Student: How does a nanobody get a grip on a surface crowded with charged and polar side chains, all of which are comfortable in water? That is the problem at this site on metal-independent phosphoserine phosphatase (IPSP) from Arabidopsis thaliana.

The target sequence is: MGHEWIDAEREFKWSEDVKVESEVTEIVLVRHGETTWNAAGRIQGQIESDLNEVGLKQAVAIAERLGKEERPVAVYSSDLKRAKDTALMIAKTCFCPEVIEVPDLKERHVGSLQGLYWKEGAEKEPEAYSAFFSSQNDLEIPGGGESFDQLADRSMDALEQIAKKHKGERVIVVTHGGVLRAIYLRITQASSAGKLLNASVNVVHLRDQKWIIDSWSDVSHLSSVGFLQRGFDGDAKP

The starting nanobody, numbered sequentially along its chain, is: EVQLVESGGGVVQPGGSLRLSCAASGFDFSLYAMYWYRQAAGIERELIASIFRGGTTIYVKSVKGRFTISRDNSENTMYLQMNSLRAEDTGLYYCAKYRYAVYTSTGKTVEKFDYWGQGTLVTVSS

Modelled complex:
């Protein structure tokens, strides 16, 4: 480790430091734009609902923001239309010719709650409503719904597979409030993920097999367009 | 080279049981969600069961309660225990590791699959 090594290592190390700069995979997670059912306070789960006029404007705002940042190498989405439509706008603006569908990134199946208004869920489907808000992570929601653990396992496995294909790269992933909550809770071990707003930008990094939250629930790009203030607030206490 | 080899298919009477195996090689099996698909004649492959790295399982309605997916990471093998078999379970059964589809901004869909093998035939008939 003498001066000759330092001089040769400095020239080689400067090039090596630039090349060896820590391999960070950046995944930009986006909650899809507002839908007609979001605005109505209606529970979607895996039922399709279209982006409304606000949601389309939100998709444009996201795409414009991401188009000014470092270009992603790929855009991923769930297979639900509201996520795909948001992702297609982003892909167009970021010059990504493909949107890659990942079925395991679809929203939580919430059983017999799907199609109900949130305000009527406790009355009309008390067992499913209780299960959705339960702290029992392996409890499946009545009516064919998923437990939190089923959702979180498939969400994290999908995220890990995407990251594996893109070591040291930046990608965008458009998904849903329940999926984002599950990812956050699995990465941080926290008790709450906070509100997950339509069209929010949420950035995670993978370095040395460790997930790190870089930023979460960022809506700074929506100042002129607006967003629903209630967001996805799946952290209600029993 | 990634390889998935299904086995254990055969002919069985309604109400019978079979256990399918999927032997995996060429990748770190423990790092992947694994899936069973089936294909009846003239129909597209359908997902029937999933098993994730965390151990949770998900089944389609038509097989839930009758089929059990499991894995043995030390043997690089996934299984499908099929009980109470019905005529409509007849088909070619495939294992797969994580798959996805590509949808271009121009609307063209191109399916991409990591891998599946040639399948193992299950026939349920009297």
């Amino acid at each position: 480790m003498g001066h000759e090594w330092i001089d040769a290592e400095r020239e080689f190390k400067w090039s090596e430091d630039v090349k060896v700069e820590s391999e960070v995979t950046e995944i930009v997670l986006v909650r899809h734009g507002e839908t007609t059912w979001n605005a109505a306070g209606r529970i979607q789960g895996q039922i399709e609902s279209d982006l409304n006029e606000v949601g389309l404007k939100q998709a444009v705002a996201i795409a414009e923001r991401l188009g000014k940042e470092e270009r992603p190498v790929a855009v991923y989405s769930s297979d639900l239309k509201r996520a795909k439509d948001t992702a297609l706008m982003i892909a167009k603006t970021c010059f990504c010719p493909e949107v890659i569908e990942v079925p395991d990134l679809k929203e939580r199946h919430v059983g017999s709650l799907q199609g109900l208004y949130w305000k009527e869920g406790a009355e009309k489907e008390p067992e499913a409503y209780s299960a959705f808000f339960s702290s029992q992570n392996d409890l499946e929601i009545p009516g064919g719904g998923e437990s939190f653990d089923q959702l979180a396992d498939r969400s994290m496995d999908a995220l890990e597979q995407i990251a594996k294909k893109h070591k040291g790269e930046r990608v965008i992933v458009v998904t849903h409030g329940g999926v984002l909550r599950a990812i956050y809770l699995r990465i941080t071990q926290a008790s709450s993920a906070g509100k997950l707003l339509n069209a929010s930008v949420n950035v995670v990094h993978l370095r040395d097999q460790k997930w790190i939250i870089d930023s979460w629930s960022d809506v700074s790009h929506l100042s002129s367009v607006g967003f629903l203030q209630r967001g996805f607030d799946g952290d209600a206490k029993p | 080279e990634v390889q998935l080899v299904e086995s254990g298919g055969g002919v069985v009477q309604p109400g019978g049981s079979l256990r399918l195996s999927c032997a995996a090689s060429g990748f770190d099996f423990s790092l992947y969600a694994m899936y069973w698909y089936r294909q009846a004649a003239g129909i597209e492959r359908e997902l029937i069961a999933s098993i994730f790295r965390g151990g949770t399982t998900i089944y389609v309605k038509s097989v839930k309660g009758r089929f059990t997916i499991s894995r043995d990471n030390s043997e690089n093998t996934m299984y499908l225990q099929m009980n109470s078999l019905r005529a409509e379970d007849t088909g070619l059964y495939y294992c797969a590791k994580y798959r996805y589809a590509v949808y271009t901004s121009t609307g063209k869909t191109v399916e991409k699959f990591d891998y599946w093998g040639q399948g193992t035939l299950v026939t349920v008939s009297s």

Tutor: Polar groups that give up water need suitable partners in return. At the start, the binder's CDR1 and CDR2 meet a target helix bearing Asp153, Asp157, Glu160 and Gln161, while CDR3 runs along the target strand around Val99. All structures and binding effects here are computed, so experiments might tell a different story.

Student: The opening round is Arg53Gln in CDR2. The binder's arginine forms salt bridges with target Asp157 and Glu160, plus a backbone hydrogen bond to Asp157. What happens?

Tutor: Predicted affinity falls sharply, and the model cannot place the binder reliably. Glutamine is polar but neutral, so it probably leaves those carboxylates without a countercharge.

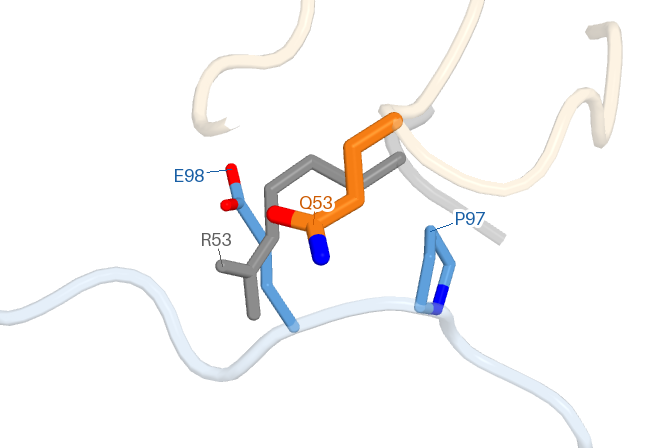
Arg53Gln, with the old binder laid onto the new pose, showing the old side chain in gray, the new one in orange, and target Pro97 and Glu98 in blue. Dashes in these pictures mark polar contacts in a single prediction; the text counts only contacts that most of the models share.

Student: And Arg53Lys, which keeps a positive charge where arginine meets those acids?

Tutor: It is predicted to bind more weakly than the start, though the loss is smaller than with glutamine. Its placement is also uncertain. Charge seems to be part of the story, and arginine's reach and broad guanidinium group may be the rest. Arg53 stays.

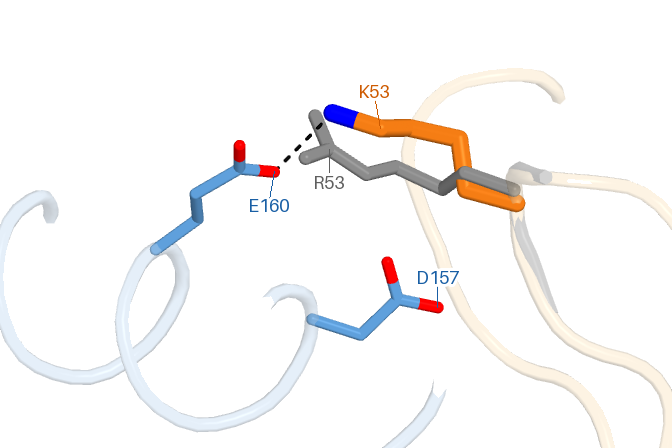
Arg53Lys with target Asp157 and Glu160.

Student: In CDR1, binder Leu31 hydrogen-bonds to target Gln161 through its backbone. How does Leu31Asn fare?

Tutor: It is much less likely to bind, by the model, and is dropped. No dependable arrangement emerges, so the contacts cannot explain the loss.

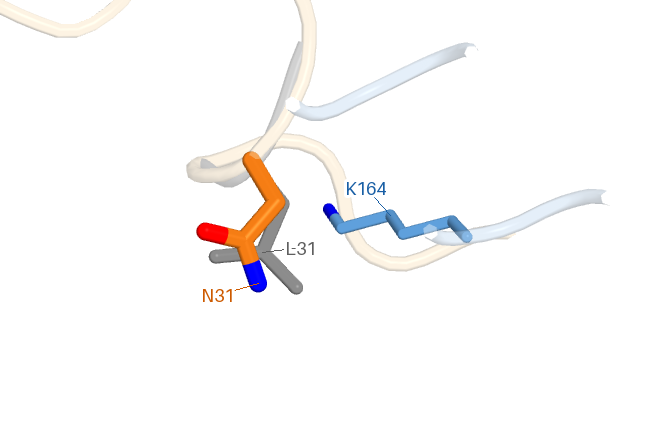
Leu31Asn with target Lys164.

Student: What about Leu31Asp, replacing that same leucine beside target Gln161?

Tutor: Predicted affinity rises, making this the best design so far. Asp31 forms a salt bridge with target Lys164, although binder Ser105 loses its backbone hydrogen bond with target Pro97. Aspartate and asparagine are nearly the same size, so the negative charge is the likely advantage.

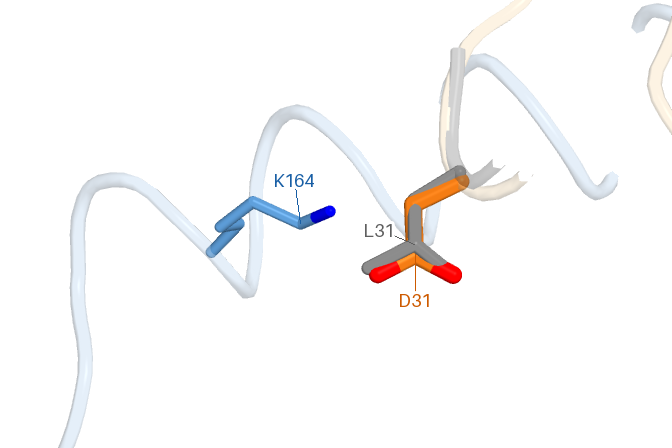
Leu31Asp with target Lys164.

Student: With Asp31 carried forward, the next substitution is Tyr35Phe. This CDR1 tyrosine hydrogen-bonds to target Asp104.

Tutor: The variant is predicted to bind far more weakly, and its position on the target becomes uncertain. Phenylalanine lacks only the hydroxyl, which suggests that this hydrogen bond is an important anchor. Tyr35 is kept.

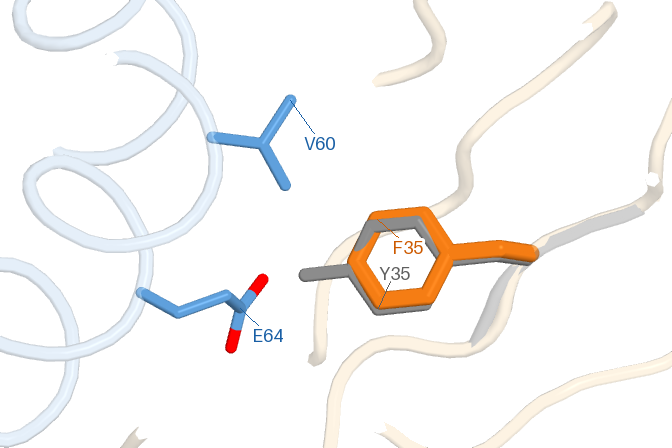
Tyr35Phe, with the old binder laid onto the new pose and target Val60 and Glu64 drawn.

Student: Arg99Met and Val102His come together in CDR3. Binder Arg99 rests on target Pro103 and pairs with Asp104, but sits near the like-charged Lys106. Binder Val102 lies against target Glu98.

Tutor: Predicted affinity is about the same, and neither substitution is kept. Met99 still touches target Pro103, while His102 hydrogen-bonds to target Glu98 and leans on Ile100. Elsewhere, binder Tyr32, Tyr98 and Tyr100 gain hydrogen bonds, while Ala33 and Thr56 give up contacts. Methionine removes an attraction and a repulsion together, so gains and losses may simply cancel.

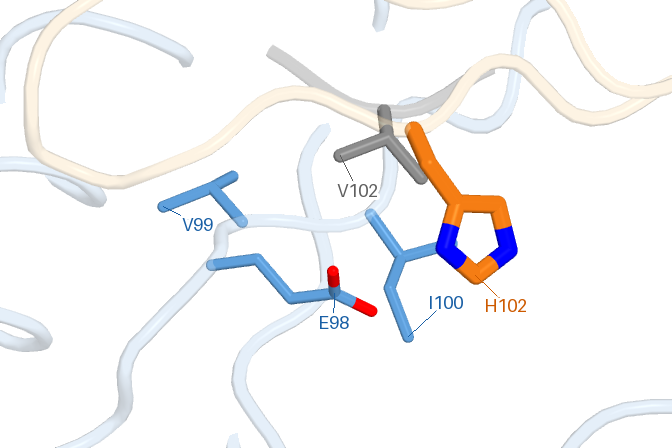
Val102His with target Glu98, Val99 and Ile100.

Student: Next come Ala33Arg and Phe52Asp. Binder Ala33 touches target Asp157, and binder Phe52 nestles among target Asp104, Asp153, Arg154 and Asp157.

Tutor: Predicted affinity is much lower, with no trustworthy structure for the complex, so both are discarded. Asp52 would put a negative charge among carboxylates, and Arg33 may be too bulky for alanine's space. Either or both could be responsible.

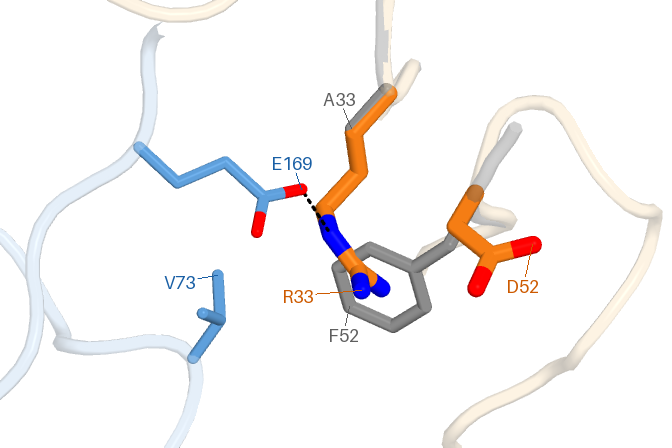
Phe52Asp and Ala33Arg, with the old binder laid onto the new pose and target Val73 and Glu169 drawn.

Student: Another round pairs Phe52Tyr with Thr104Asp. The phenylalanine sits in that largely acidic patch, and the binder's Thr104, in CDR3, only grazes target Leu88.

Tutor: This pair is predicted to bind more tightly, and both join the best design so far. Tyr52 keeps the ring's contacts and adds a hydrogen bond to target Asp104. The binder's own new Asp104 finds no lasting partner, and binder Tyr103 loses contact with target Leu88. The added hydroxyl is a plausible explanation, but no variant separates the two substitutions.

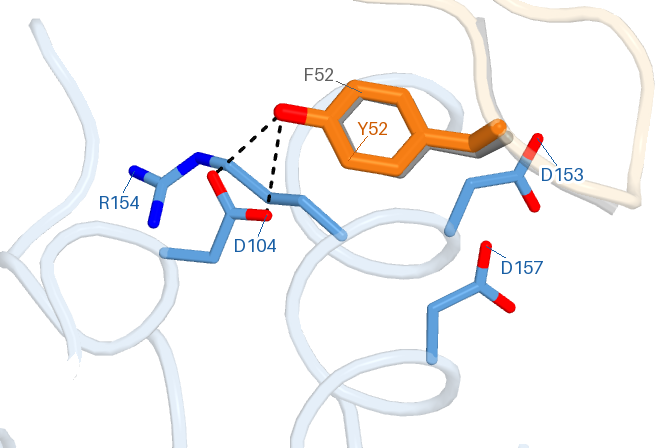
Phe52Tyr with target Asp104, Asp153, Arg154 and Asp157.

Student: Binder Tyr35 and Tyr52 now both hydrogen-bond to target Asp104. What do Tyr35His and Tyr52Phe do together?

Tutor: Predicted affinity falls steeply, and the tyrosines stay. The model settles on no convincing placement. Phenylalanine cannot donate that bond, and the shorter histidine may not reach. Since Phe52 fits the interface in earlier designs, His35 is the stronger suspect, though its effect is not isolated.

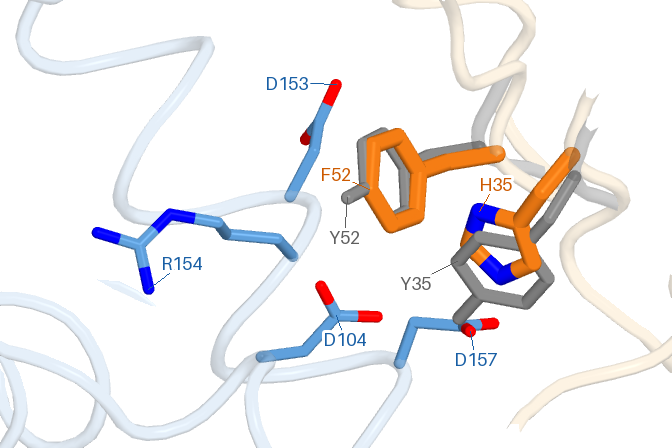
Tyr52Phe and Tyr35His with target Asp104, Asp153, Arg154 and Asp157.

Student: How about Ala101Thr in CDR3? In the best design so far, this alanine has no consistent contact with the target.

Tutor: Predicted affinity is higher, and Thr101 is carried forward. It lies against target Glu101, and their backbones share a hydrogen bond, one that Ala101 also makes in the starting design. Binder Tyr98 gains contact with target Val102, and binder Tyr103 with target Val99. Threonine's branched side chain favors an extended backbone, which may steady CDR3 along the target strand.

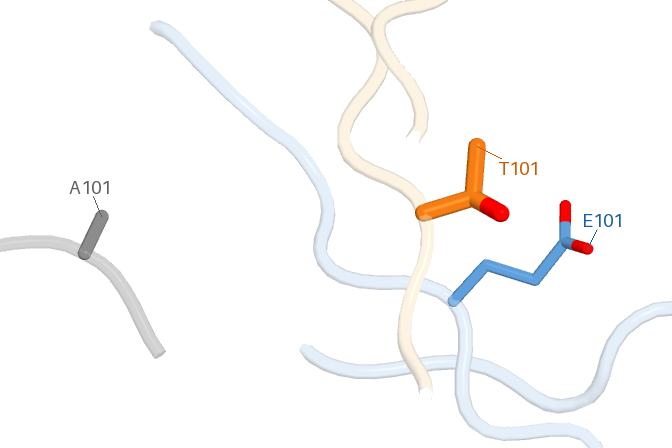
Ala101Thr, with the old binder laid onto the new pose and target Glu101 drawn.

Student: Then there are Thr56Lys and Ile58Lys in CDR2. Binder Thr56 fits against target Asp149, Gln150 and Asp153, hydrogen-bonding to Asp153 through both backbone and side chain. Binder Ile58 touches target Gln150.

Tutor: By the model, this variant is far less likely to bind, and it is set aside. No reliable contacts can be read from it. Lysines might seem suited to an acidic helix, but these long, flexible chains probably cannot reproduce the close fit of the branched residues. Their individual effects are unknown.

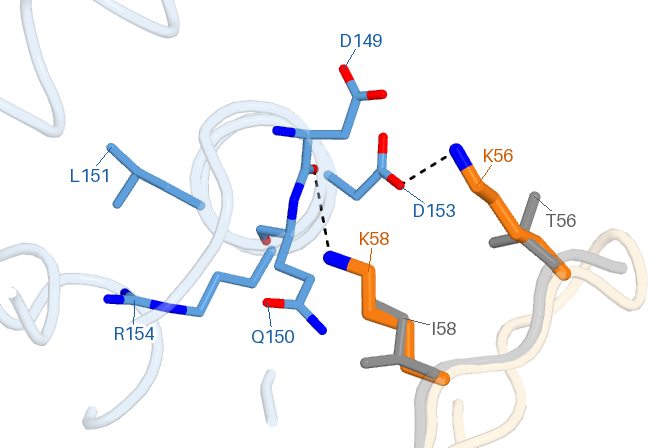
Ile58Lys and Thr56Lys, with the old binder laid onto the new pose and target Asp149, Gln150, Asp153 and Arg154 among the residues drawn.

Student: Binder Gly54 just brushes target Asp153. What does Gly54Tyr do?

Tutor: Predicted affinity is lower, so glycine stays. Tyr54 makes only glancing contact with target Asp153 and Glu160, and the binder shifts. Its Arg53 gains a salt bridge with target Glu160 but loses its backbone hydrogen bond to Asp157 and its snug fit against both acids. The ring seems to disturb its neighbor while adding little.

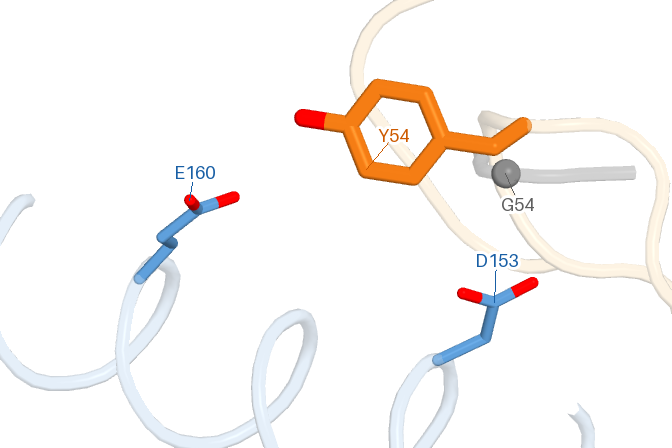
Gly54Tyr with target Asp153 and Glu160.

Student: And Arg53Tyr? In the best design so far, the arginine lies against target Asp157 and Glu160, with a salt bridge and a backbone hydrogen bond to Asp157.

Tutor: That design is predicted to bind much more weakly and is not kept. Of those contacts, Tyr53 retains only the backbone bond. Binder Asp31 and Thr56 lose backbone hydrogen bonds, although Tyr100 and Tyr103 gain contacts in CDR3. Again, a neutral side chain appears to serve these acids poorly.

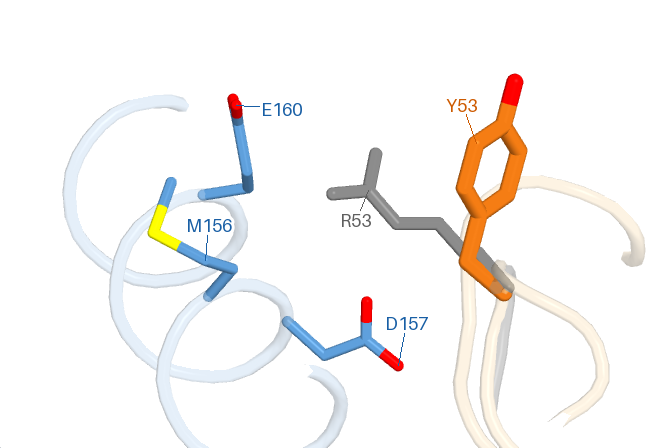
Arg53Tyr with target Met156, Asp157 and Glu160.

Student: What if Arg53Asn comes with Thr56Asp, changing the binder's partners for target Asp157 and Asp153, respectively?

Tutor: Predicted affinity falls a long way, and neither is retained. Asn53 still meets target Asp157 but forms no salt bridge. Asp56 keeps the backbone bond to target Asp153, but replaces threonine's side-chain hydrogen bond with a close approach of like charges. The binder shifts and its CDR3 contacts rearrange. Lost attraction and added repulsion could both contribute.

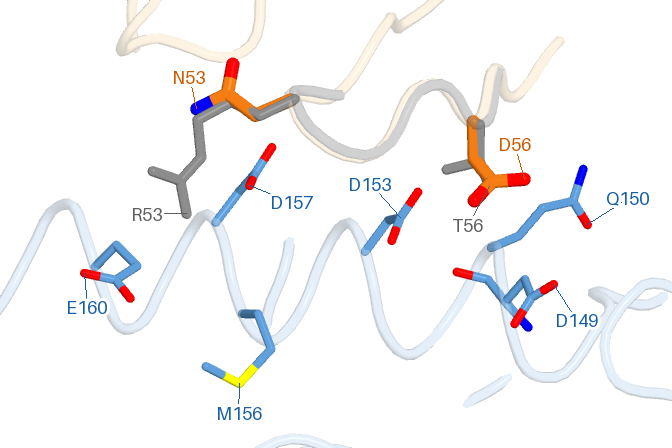
Thr56Asp and Arg53Asn with target Asp149, Gln150, Asp153, Met156, Asp157 and Glu160.

Student: Which design ranks highest overall?

Tutor: The one carrying Leu31Asp, Phe52Tyr, Ala101Thr and Thr104Asp. Its predicted affinity is far higher than that of the start, and its interface is modelled with confidence.

Its sequence is: EVQLVESGGGVVQPGGSLRLSCAASGFDFSDYAMYWYRQAAGIERELIASIYRGGTTIYVKSVKGRFTISRDNSENTMYLQMNSLRAEDTGLYYCAKYRYTVYDSTGKTVEKFDYWGQGTLVTVSS

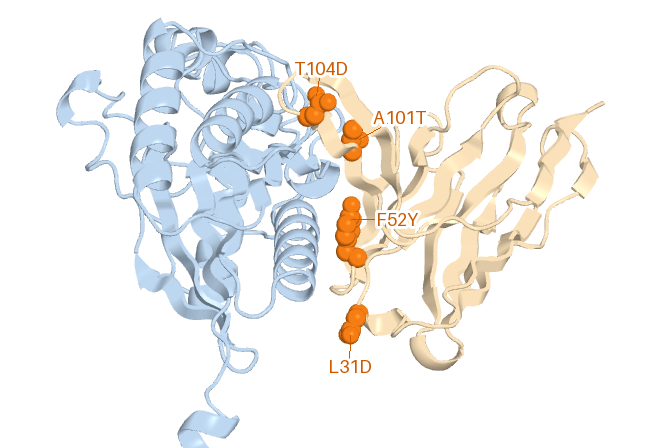
The whole final complex, with the target in pale blue, the binder in pale orange, and side chains that differ from the start as orange spheres.

Student: So what does this target want from a binder?

Tutor: The predictions favor charges matched to their immediate neighbors: aspartate at binder position 31 for target Lys164, and arginine at 53 for target Asp157 and Glu160. They favor tyrosine at 35, and probably at 52, offering hydroxyls to target Asp104. In CDR3 they favor threonine at 101, in a stretch whose backbone pairs with the target strand. In CDR2, the preferred designs keep Gly54, Thr56 and Ile58 along the helix.

The changes to avoid, by these predictions, are replacing the binder's Arg53, even with lysine, removing the hydroxyl at 35, and putting asparagine at 31 or a bulky ring at 54. Acids at 52 or 56, arginine at 33 and lysines at 56 and 58 also look unfavorable, though that evidence comes only from paired substitutions.